Scientist: The target is a DUF1284 domain-containing protein from Ferroglobus: MSKLRGHHLICLNFFKGEGYSEEFVEAVRKAVSSEKVVVVSGGDDVCEKCPSWENGCKSYGEDYIRRIDELALSLLGIKEGEEVSWKEIRDRLKGAMKTWRREVCSECEWLKVCRETEIWKSV

The starting nanobody, numbered sequentially along its chain, is: QVQLQESGGGLVQAGGSLRLSCAASEHNVILLLMGWFRQAPGKEREFVAAITYLRGNTYYADSVKGRFTISRDNAKRTQYLQMSSLKPEDTAVYYCAARQETTGPELPEYYDYWGQGTQVTVSS

A model of the two together, with the target as the first chain:
Amino acid sequence: MSKLRGHHLICLNFFKGEGYSEEFVEAVRKAVSSEKVVVVSGGDDVCEKCPSWENGCKSYGEDYIRRIDELALSLLGIKEGEEVSWKEIRDRLKGAMKTWRREVCSECEWLKVCRETEIWKSV
Amino acid sequence: QVQLQESGGGLVQAGGSLRLSCAASEHNVILLLMGWFRQAPGKEREFVAAITYLRGNTYYADSVKGRFTISRDNAKRTQYLQMSSLKPEDTAVYYCAARQETTGPELPEYYDYWGQGTQVTVSS
């Protein structure tokens, strides 16, 4: 069962097989193919394969990433340590996305990729 | 329910300094924008300063730039307004405010939560 931090519960719904590296893409594919994931704080199974991970996210700063993790969990109504299914996450995603697009996605390097997905258009 | 409580107001002579604090109650809501407004008798409530949660961006009214500094302590769920070089024109009730969006930081009608206010009086 993959371990995921808060913002990955939202962002990985928009995964199209593109990412920083083959190892990163495979970690994401494994996580999204599972029925359930466990919510963790700090670095997760995807962070471990990210080229910017070095005991914290170097690209955006770990402090910022932890704050958007907290925002994601609040918007989804999910707590750290929970086991959640992708169905449960998807059911809550539409309610989260107004705030998430405005406050997080607007400055994200992956926005152009995410906005082309069918799920982005439906939420 | 989110509750905001200001403290640190009082009487100070012109040229002096005060530090206002705004503590947010324990809650599961993320306050994306926290701000300070002030209102003098007979005047409309005016924007003073604001700070964002995610990136720490700050906004100031022109009348306070260079004299006031807004900051935050995320661990304590507290925002601060450091006021320096105070003038009699700064005399007002100061209100802490918060909302779950970051657009329009200077517009009081966009804030969802308000404190009760703390009096700041600057004497000549």
């Amino acid at each position: 069962m993959s371990k995921l931090r808060g913002h990955h519960l939202i962002c990985l719904n928009f995964f199209k097989g593109e990412g920083y590296s083959e190892e990163f893409v495979e970690a994401v594919r494994k996580a999204v193919s599972s029925e359930k994931v466990v919510v963790v704080s700090g670095g997760d199974d995807v962070c471990e394969k990210c080229p910017s991970w070095e005991n914290g996210c170097k690209s955006y700063g770990e402090d910022y990433i932890r704050r958007i993790d907290e925002l994601a969990l609040s918007l989804l109504g999910i707590k750290e340590g929970e086991e959640v299914s992708w169905k449960e996450i998807r059911d809550r995603l539409k309610g989260a996305m107004k705030t998430w697009r405005r406050e997080v996605c607007s400055e994200c390097e992956w926005l152009k990729v995410c906005r082309e997905t069918e799920i982005w258009k439906s939420v | 329910q989110v509750q905001l409580q200001e403290s640190g107001g009082g009487l100070v002579q012109a040229g002096g300094s005060l530090r206002l604090s705004c503590a947010a109650s324990e809650h599961n809501v993320i306050l994306l924008l926290m701000g300070w407004f002030r209102q003098a008798p007979g005047k409309e409530r005016e924007f003073v300063a604001a700070i964002t949660y995610l990136r720490g961006n700050t906004y100031y009214a022109d009348s306070v730039k260079g004299r006031f500094t807004i900051s935050r302590d995320n661990a304590k769920r507290t925002q601060y307004l450091q006021m320096s070089s105070l003038k009699p024109e700064d005399t007002a009730v100061y209100y802490c405010a918060a909302r779950q969006e970051t657009t329009g930081p200077e517009l009081p009608e966009y804030y969802d939560y308000w404190g009760q206010g703390t009096q700041v009086t600057v004497s000549s």

Colleague: All structures and effects on binding here are computational predictions, not measurements.

Scientist: The first round is L32Q, in CDR1. Is this variant worse at binding than the starting template?

Colleague: Yes, it is predicted to be far worse. The binder's Leu32 rests against the target's Leu71 and Glu103, and with glutamine no reliable binding pose emerges. A polar amide is probably a poor partner for the hydrophobic Leu71.

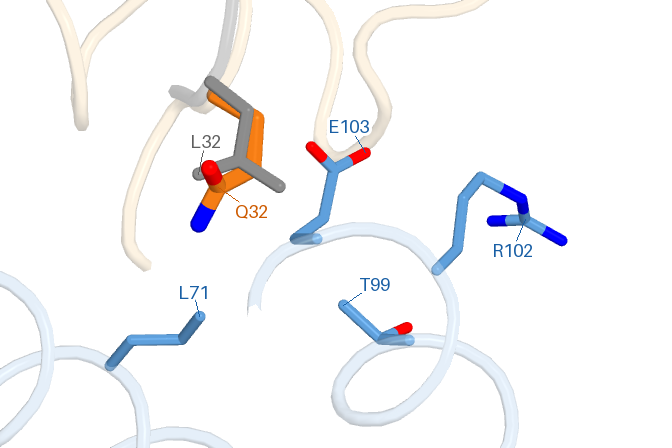
L32Q is shown near the target's Leu71, Thr99, Arg102 and Glu103, with the old side chain gray, the new one orange and target residues blue. Dashes in these pictures mark polar contacts in a single prediction; the discussion ignores those that don't recur across predictions.

Scientist: How would you tag N28T, also in CDR1: better, worse or tie?

Colleague: A predicted tie. The binder's Asn28 has a backbone hydrogen bond with the target's Ser74, which threonine only grazes. The binder's Thr102 also loses its backbone bond to the target's Glu103. Those losses seem to cost little here, and the template stays.

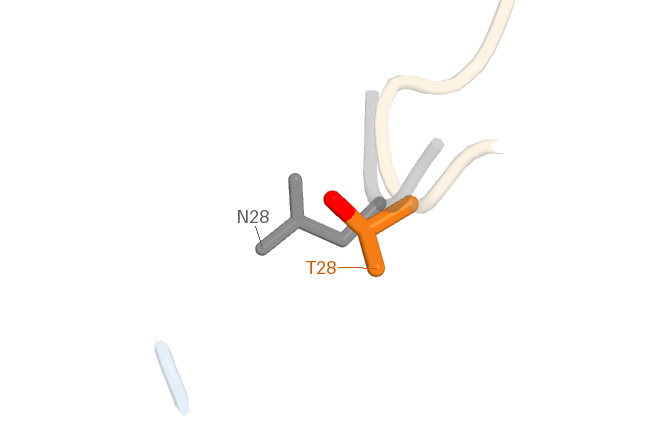
N28T is shown with no target residue near enough to draw.

Scientist: In which direction does I30L, in the same loop, shift affinity?

Colleague: Neither; predicted affinity is about the same. The binder's Ile30 lies against the target's Glu70 and Leu71, while leucine keeps only Leu71. That hydrophobic contact may be enough, but the mutation isn't carried forward.

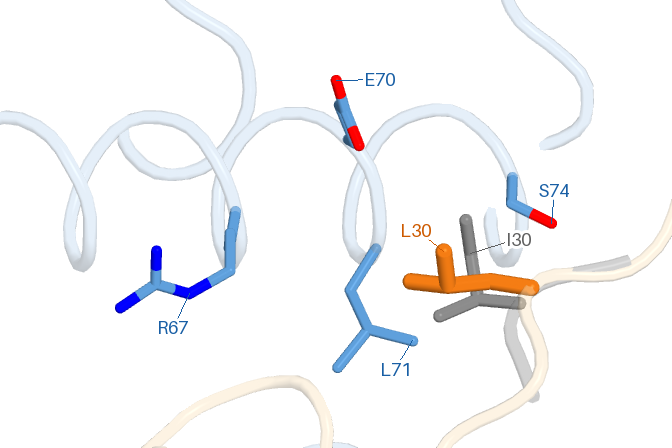
I30L is shown near the target's Arg67, Glu70, Leu71 and Ser74.

Scientist: Does E101N+L107I, in CDR3, damage the interface?

Colleague: No, it likely benefits binding, and it becomes the template. The binder's Glu101 forms a salt bridge with the target's Arg102; asparagine makes a hydrogen bond instead and still lies against the arginine. Neither residue at binder position 107 touches the target steadily. Elsewhere, the binder's Leu54 gains contact with the target's Leu71, while its Arg55 loses a hydrogen bond to the target's Tyr64. A neutral amide seems an adequate partner for Arg102, though the gain belongs to both mutations together.

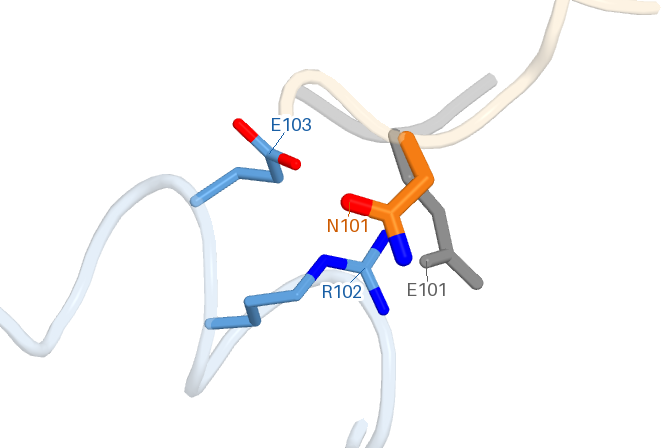
E101N is shown beside the target's Arg102 and Glu103.

Scientist: Would I30V+L32I, in CDR1, count as affinity maturation?

Colleague: No, it erodes predicted affinity. Both new residues keep their predecessors' contacts: Val30 with the target's Glu70, Leu71 and Ser74, and Ile32 with its Leu71 and Glu103. Val30 even adds a backbone bond to Ser74, and the binder's Arg77 gains a salt bridge to Glu70.

However, the binder's Leu54 leaves the target's Tyr64, and its Thr102 loses both packing and a backbone bond with Glu103. The altered shapes may shift how the other loops sit. The template stays.

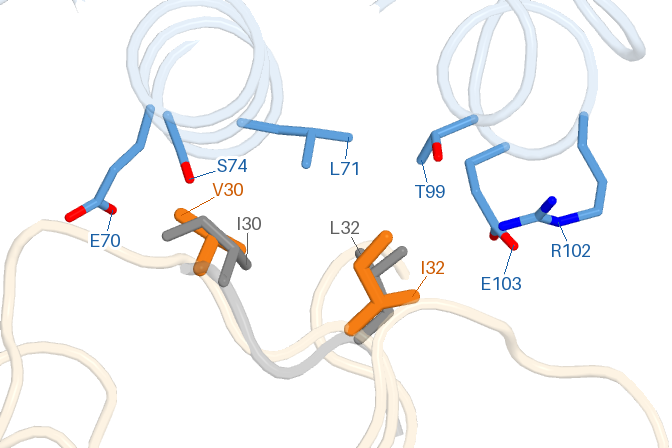
I30V+L32I is shown with the target's Glu70, Leu71, Ser74, Thr99, Arg102 and Glu103.

Scientist: Does L32N+T102Y, spanning CDR1 and CDR3, bind more tightly than the template?

Colleague: No, predicted binding is far weaker, with no dependable pose. Asparagine puts a polar group where the binder's Leu32 meets the target's Leu71. Tyrosine puts a large ring where the binder's Thr102 nestles against and hydrogen-bonds to the target's Glu103. Either could be responsible.

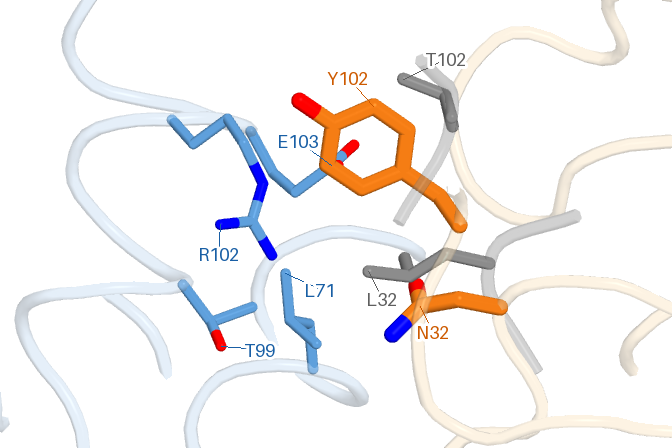
L32N+T102Y is shown near the target's Leu71, Thr99, Arg102 and Glu103.

Scientist: Is L32N+R55V, in CDR1 and CDR2, a worse binder than the template?

Colleague: Yes, far worse in the prediction, and its placement is uncertain. The binder's Arg55 lies against the target's Tyr64 and forms a salt bridge with its Glu107. Valine has neither that reach nor that charge, but the polar residue at binder position 32 might explain the drop alone.

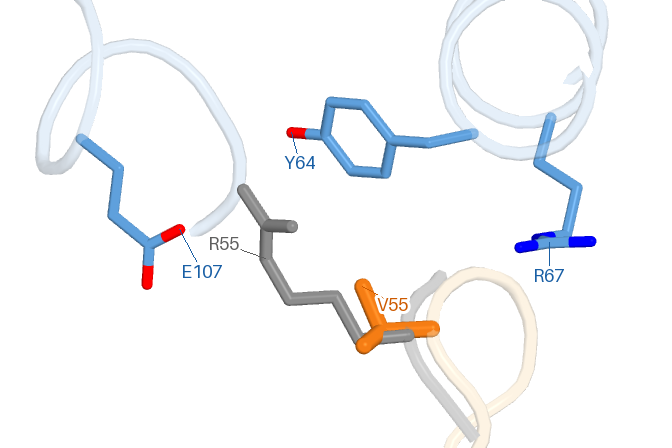
R55V is shown near the target's Tyr64, Arg67 and Glu107, with the variant laid onto the earlier design's pose.

Scientist: Better, worse or tie for L54Y+T102H, in CDR2 and CDR3?

Colleague: Worse, by a large predicted margin, and no convincing complex forms. The binder's Leu54 fits among the target's Tyr64, Arg67, Ile68, Leu71 and Glu103, with a backbone bond to Arg67. Tyrosine may be too large for that space. Histidine also replaces the small hydroxyl-bearing side chain facing the target's Glu103, so the effects can't be separated.

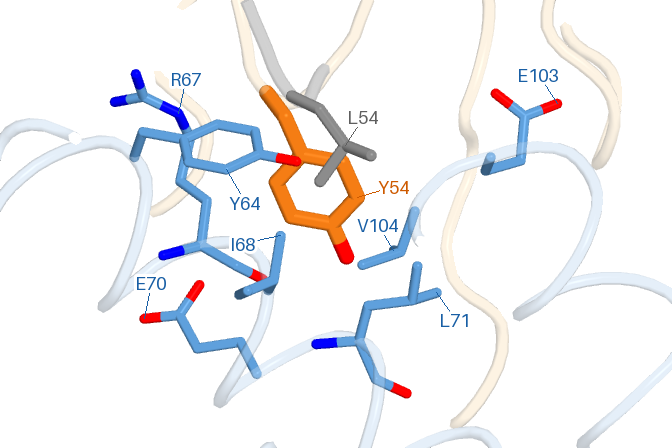
L54Y is laid onto the earlier design's pose, among target residues including Tyr64, Arg67, Ile68 and Leu71.

Scientist: Which way does L32F+R55Y, in CDR1 and CDR2, move affinity?

Colleague: Downward; it likely drops sharply, and the pose is unresolved. Phenylalanine is hydrophobic but may be too bulky for leucine's place against the target's Leu71 and Glu103. Tyrosine can't reproduce arginine's salt bridge to the target's Glu107. Both are plausible causes.

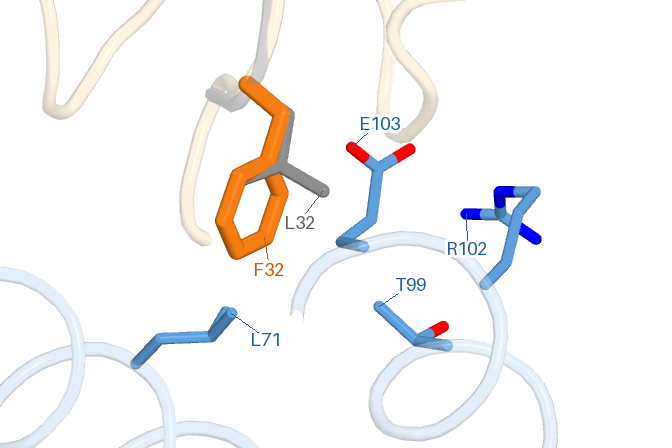
L32F is laid onto the earlier design's pose, near the target's Leu71, Thr99, Arg102 and Glu103.

Scientist: Would Y53S+R55L, both in CDR2, harm the interface?

Colleague: Yes, binding likely suffers greatly, with no trustworthy pose. The binder's Tyr53 leans on the target's Arg67 and hydrogen-bonds to its Glu70. Serine keeps a hydroxyl but lacks the ring that positions it, while leucine removes the charge facing the target's Glu107. The loop probably loses support on both sides of the binder's Leu54.

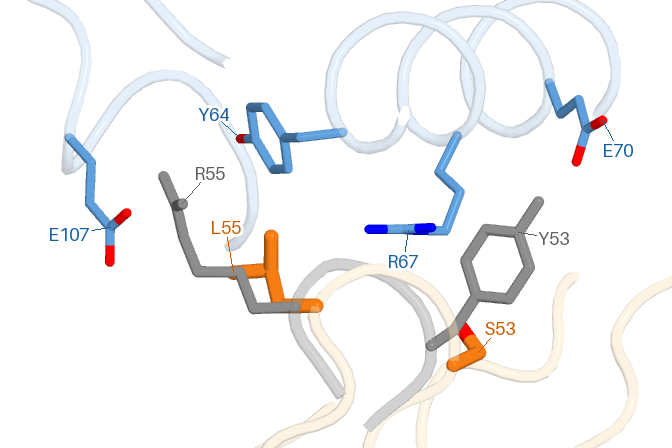
Y53S+R55L is laid onto the earlier design's pose, near the target's Tyr64, Arg67, Glu70 and Glu107.

Scientist: Is Y53K, alone in CDR2, an affinity-maturing mutation?

Colleague: No, predicted affinity falls steeply, and the binder finds no clear placement. Lysine could in principle pair with the target's Glu70, but it also brings positive charge toward Arg67 and has no ring to rest against it. As a single mutation, this points to the binder's Tyr53 itself being important.

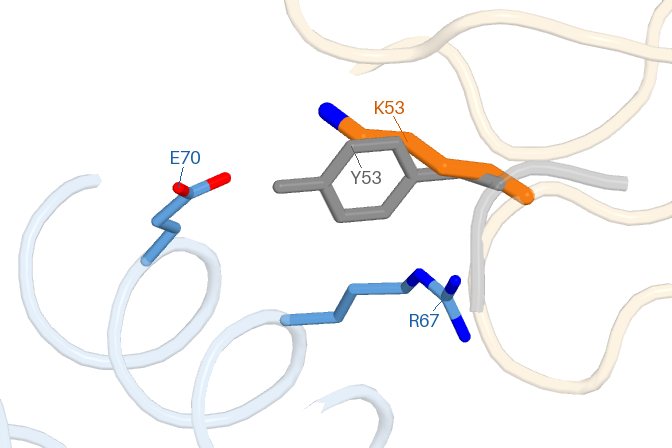
Y53K is shown beside the target's Arg67 and Glu70.

Scientist: Does L54Y+N101W, in CDR2 and CDR3, give tighter binding than the template?

Colleague: No, modelled binding is much weaker, without a credible pose. Tyrosine again may crowd the space beside the target's Tyr64, Ile68 and Leu71. Tryptophan replaces the compact amide that hydrogen-bonds to the target's Arg102. Both L54Y variants fare badly, but each carries a second mutation.

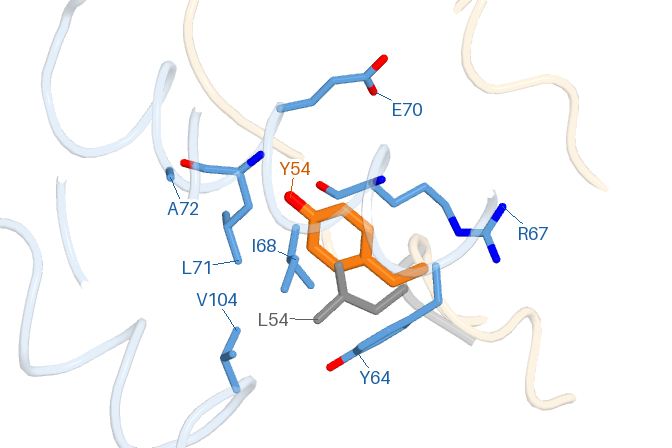
L54Y is laid onto the earlier design's pose, near target residues including Tyr64, Ile68, Leu71 and Val104.

Scientist: Is Y53W+T102I, in the same loops, worse at binding than the template?

Colleague: Yes, it is predicted to be much worse, and no pose stands out. Tryptophan stays aromatic but lacks the hydroxyl that tyrosine can offer the target's Glu70. Isoleucine is branched like threonine but has no hydroxyl for the target's Glu103. Losing both polar groups may be too costly.

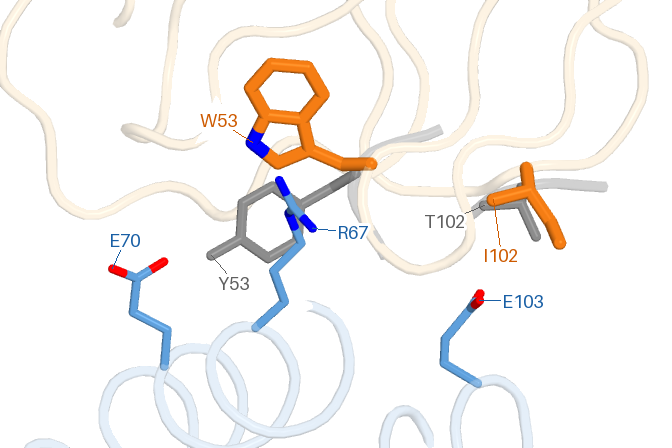
Y53W+T102I is shown with the target's Arg67, Glu70 and Glu103.

Scientist: What tag does T102S, in CDR3, get: better, worse or tie?

Colleague: Better, by prediction, and it becomes the template. Serine keeps threonine's backbone and side-chain hydrogen bonds to the target's Glu103, but no longer packs against it. The hydroxyl appears to be the useful part, and dropping the methyl group may let it settle more comfortably.

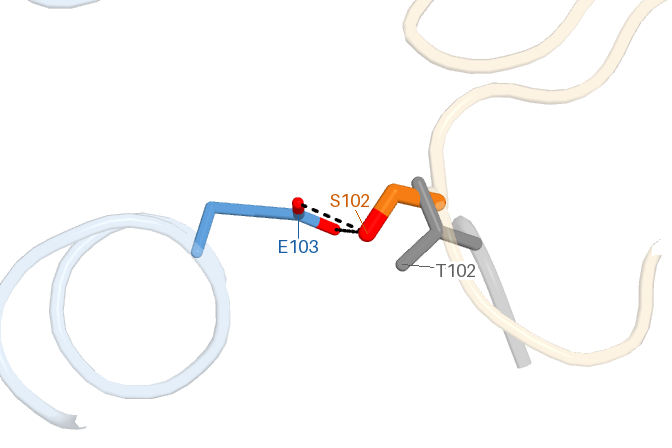
T102S is shown beside the target's Glu103.

Scientist: In which direction does N101E+S102T, also in CDR3, shift affinity?

Colleague: Downward, and the predicted drop is large. This restores both starting residues while keeping the binder's Ile107. Glutamate touches the target's Arg102 but makes neither asparagine's hydrogen bond nor its own earlier salt bridge. Threonine regains packing on the target's Glu103 and keeps a hydrogen bond, but loses the backbone one. This supports keeping asparagine and serine, and suggests L107I isn't sufficient for the earlier gain.

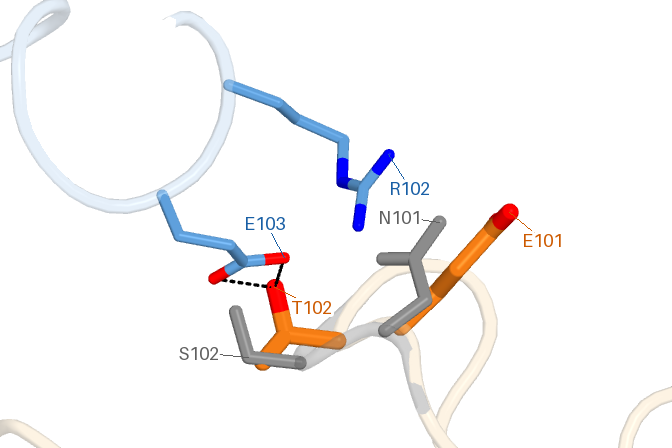
N101E+S102T is shown beside the target's Arg102 and Glu103.

Scientist: Does Y53W+N101H, in CDR2 and CDR3, damage the interface?

Colleague: Yes, binding likely suffers. Histidine keeps asparagine's contacts with the target's Arg102. Tryptophan rests on the target's Arg67 and Glu70, but tyrosine's hydrogen bond to Glu70 is gone.

The surroundings shift too. The binder's Ile30 leaves Glu70, its Leu32 leaves the target's Leu71, and its Leu54 loses the backbone bond to Arg67. Its Asn74 gains a hydrogen bond to Arg67, but its Arg72 presses against that like charge. I suspect the larger ring, though the pair doesn't isolate it.

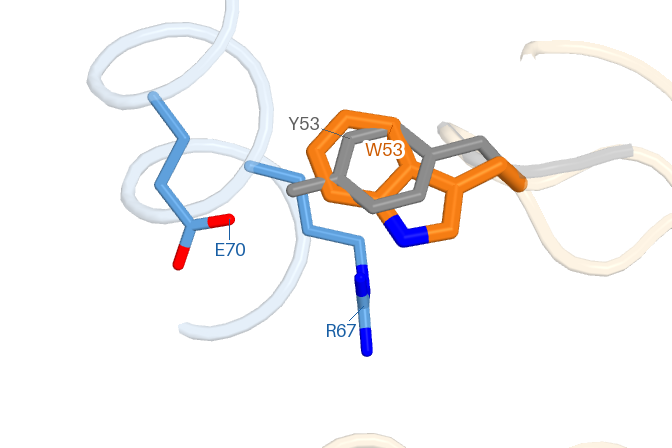
Y53W is shown beside the target's Arg67 and Glu70.

Scientist: Would Y53G+L54I, in CDR2, mature affinity?

Colleague: No, predicted affinity erodes badly, leaving no reliable pose. Glycine removes the side chain that engages the target's Arg67 and Glu70. Isoleucine branches closer to the backbone than leucine and may fit differently against the target's Tyr64 and Ile68, although losing tyrosine could be enough.

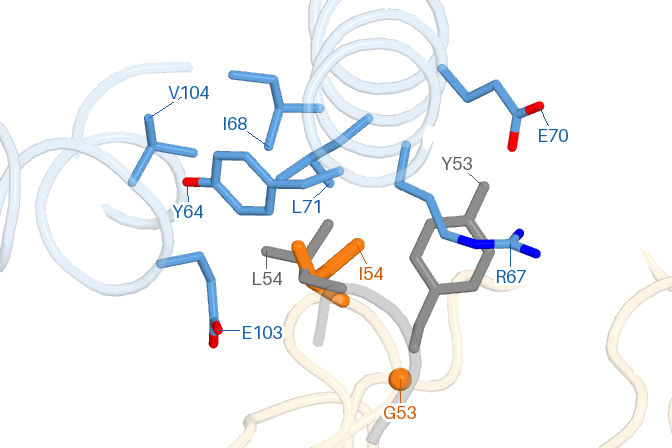
Y53G+L54I is shown among target residues including Tyr64, Arg67, Ile68 and Glu70.

Scientist: Which design comes out best overall?

Colleague: The one carrying E101N+T102S+L107I. It is predicted to bind far better than the start, with moderate confidence in the interface.

Its sequence is: QVQLQESGGGLVQAGGSLRLSCAASEHNVILLLMGWFRQAPGKEREFVAAITYLRGNTYYADSVKGRFTISRDNAKRTQYLQMSSLKPEDTAVYYCAARQNSTGPEIPEYYDYWGQGTQVTVSS

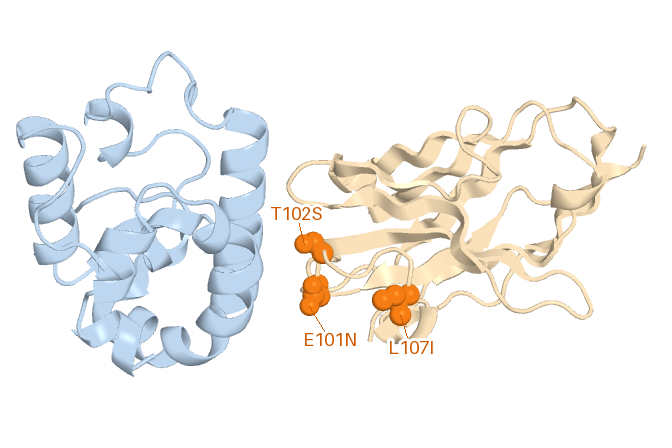
The final complex shows the target in pale blue, the binder in pale orange and the side chains that differ from the start as orange spheres.

Scientist: So what does this target want from a binder?

Colleague: The predictions favor a close fit to its helical face. In CDR1, keep Leu32 against the target's Leu71 and Glu103, with an aliphatic side chain at position 30; position 28 tolerates threonine. In CDR2, keep Tyr53 for the target's Arg67 and Glu70, Leu54 for the patch around its Tyr64 and Ile68, and Arg55 for its Glu107. The case for Leu54 and Arg55 rests on contacts and paired mutations only.

In CDR3, the predictions favor small, neutral hydrogen-bonding residues: Asn101 for the target's Arg102, and Ser102 for its Glu103. The binder's Ile107 comes along with no clear role. They argue against polar residues at binder position 32, replacing Tyr53 and, less certainly, removing the charge at 55 or placing large rings at 32, 54 or 102.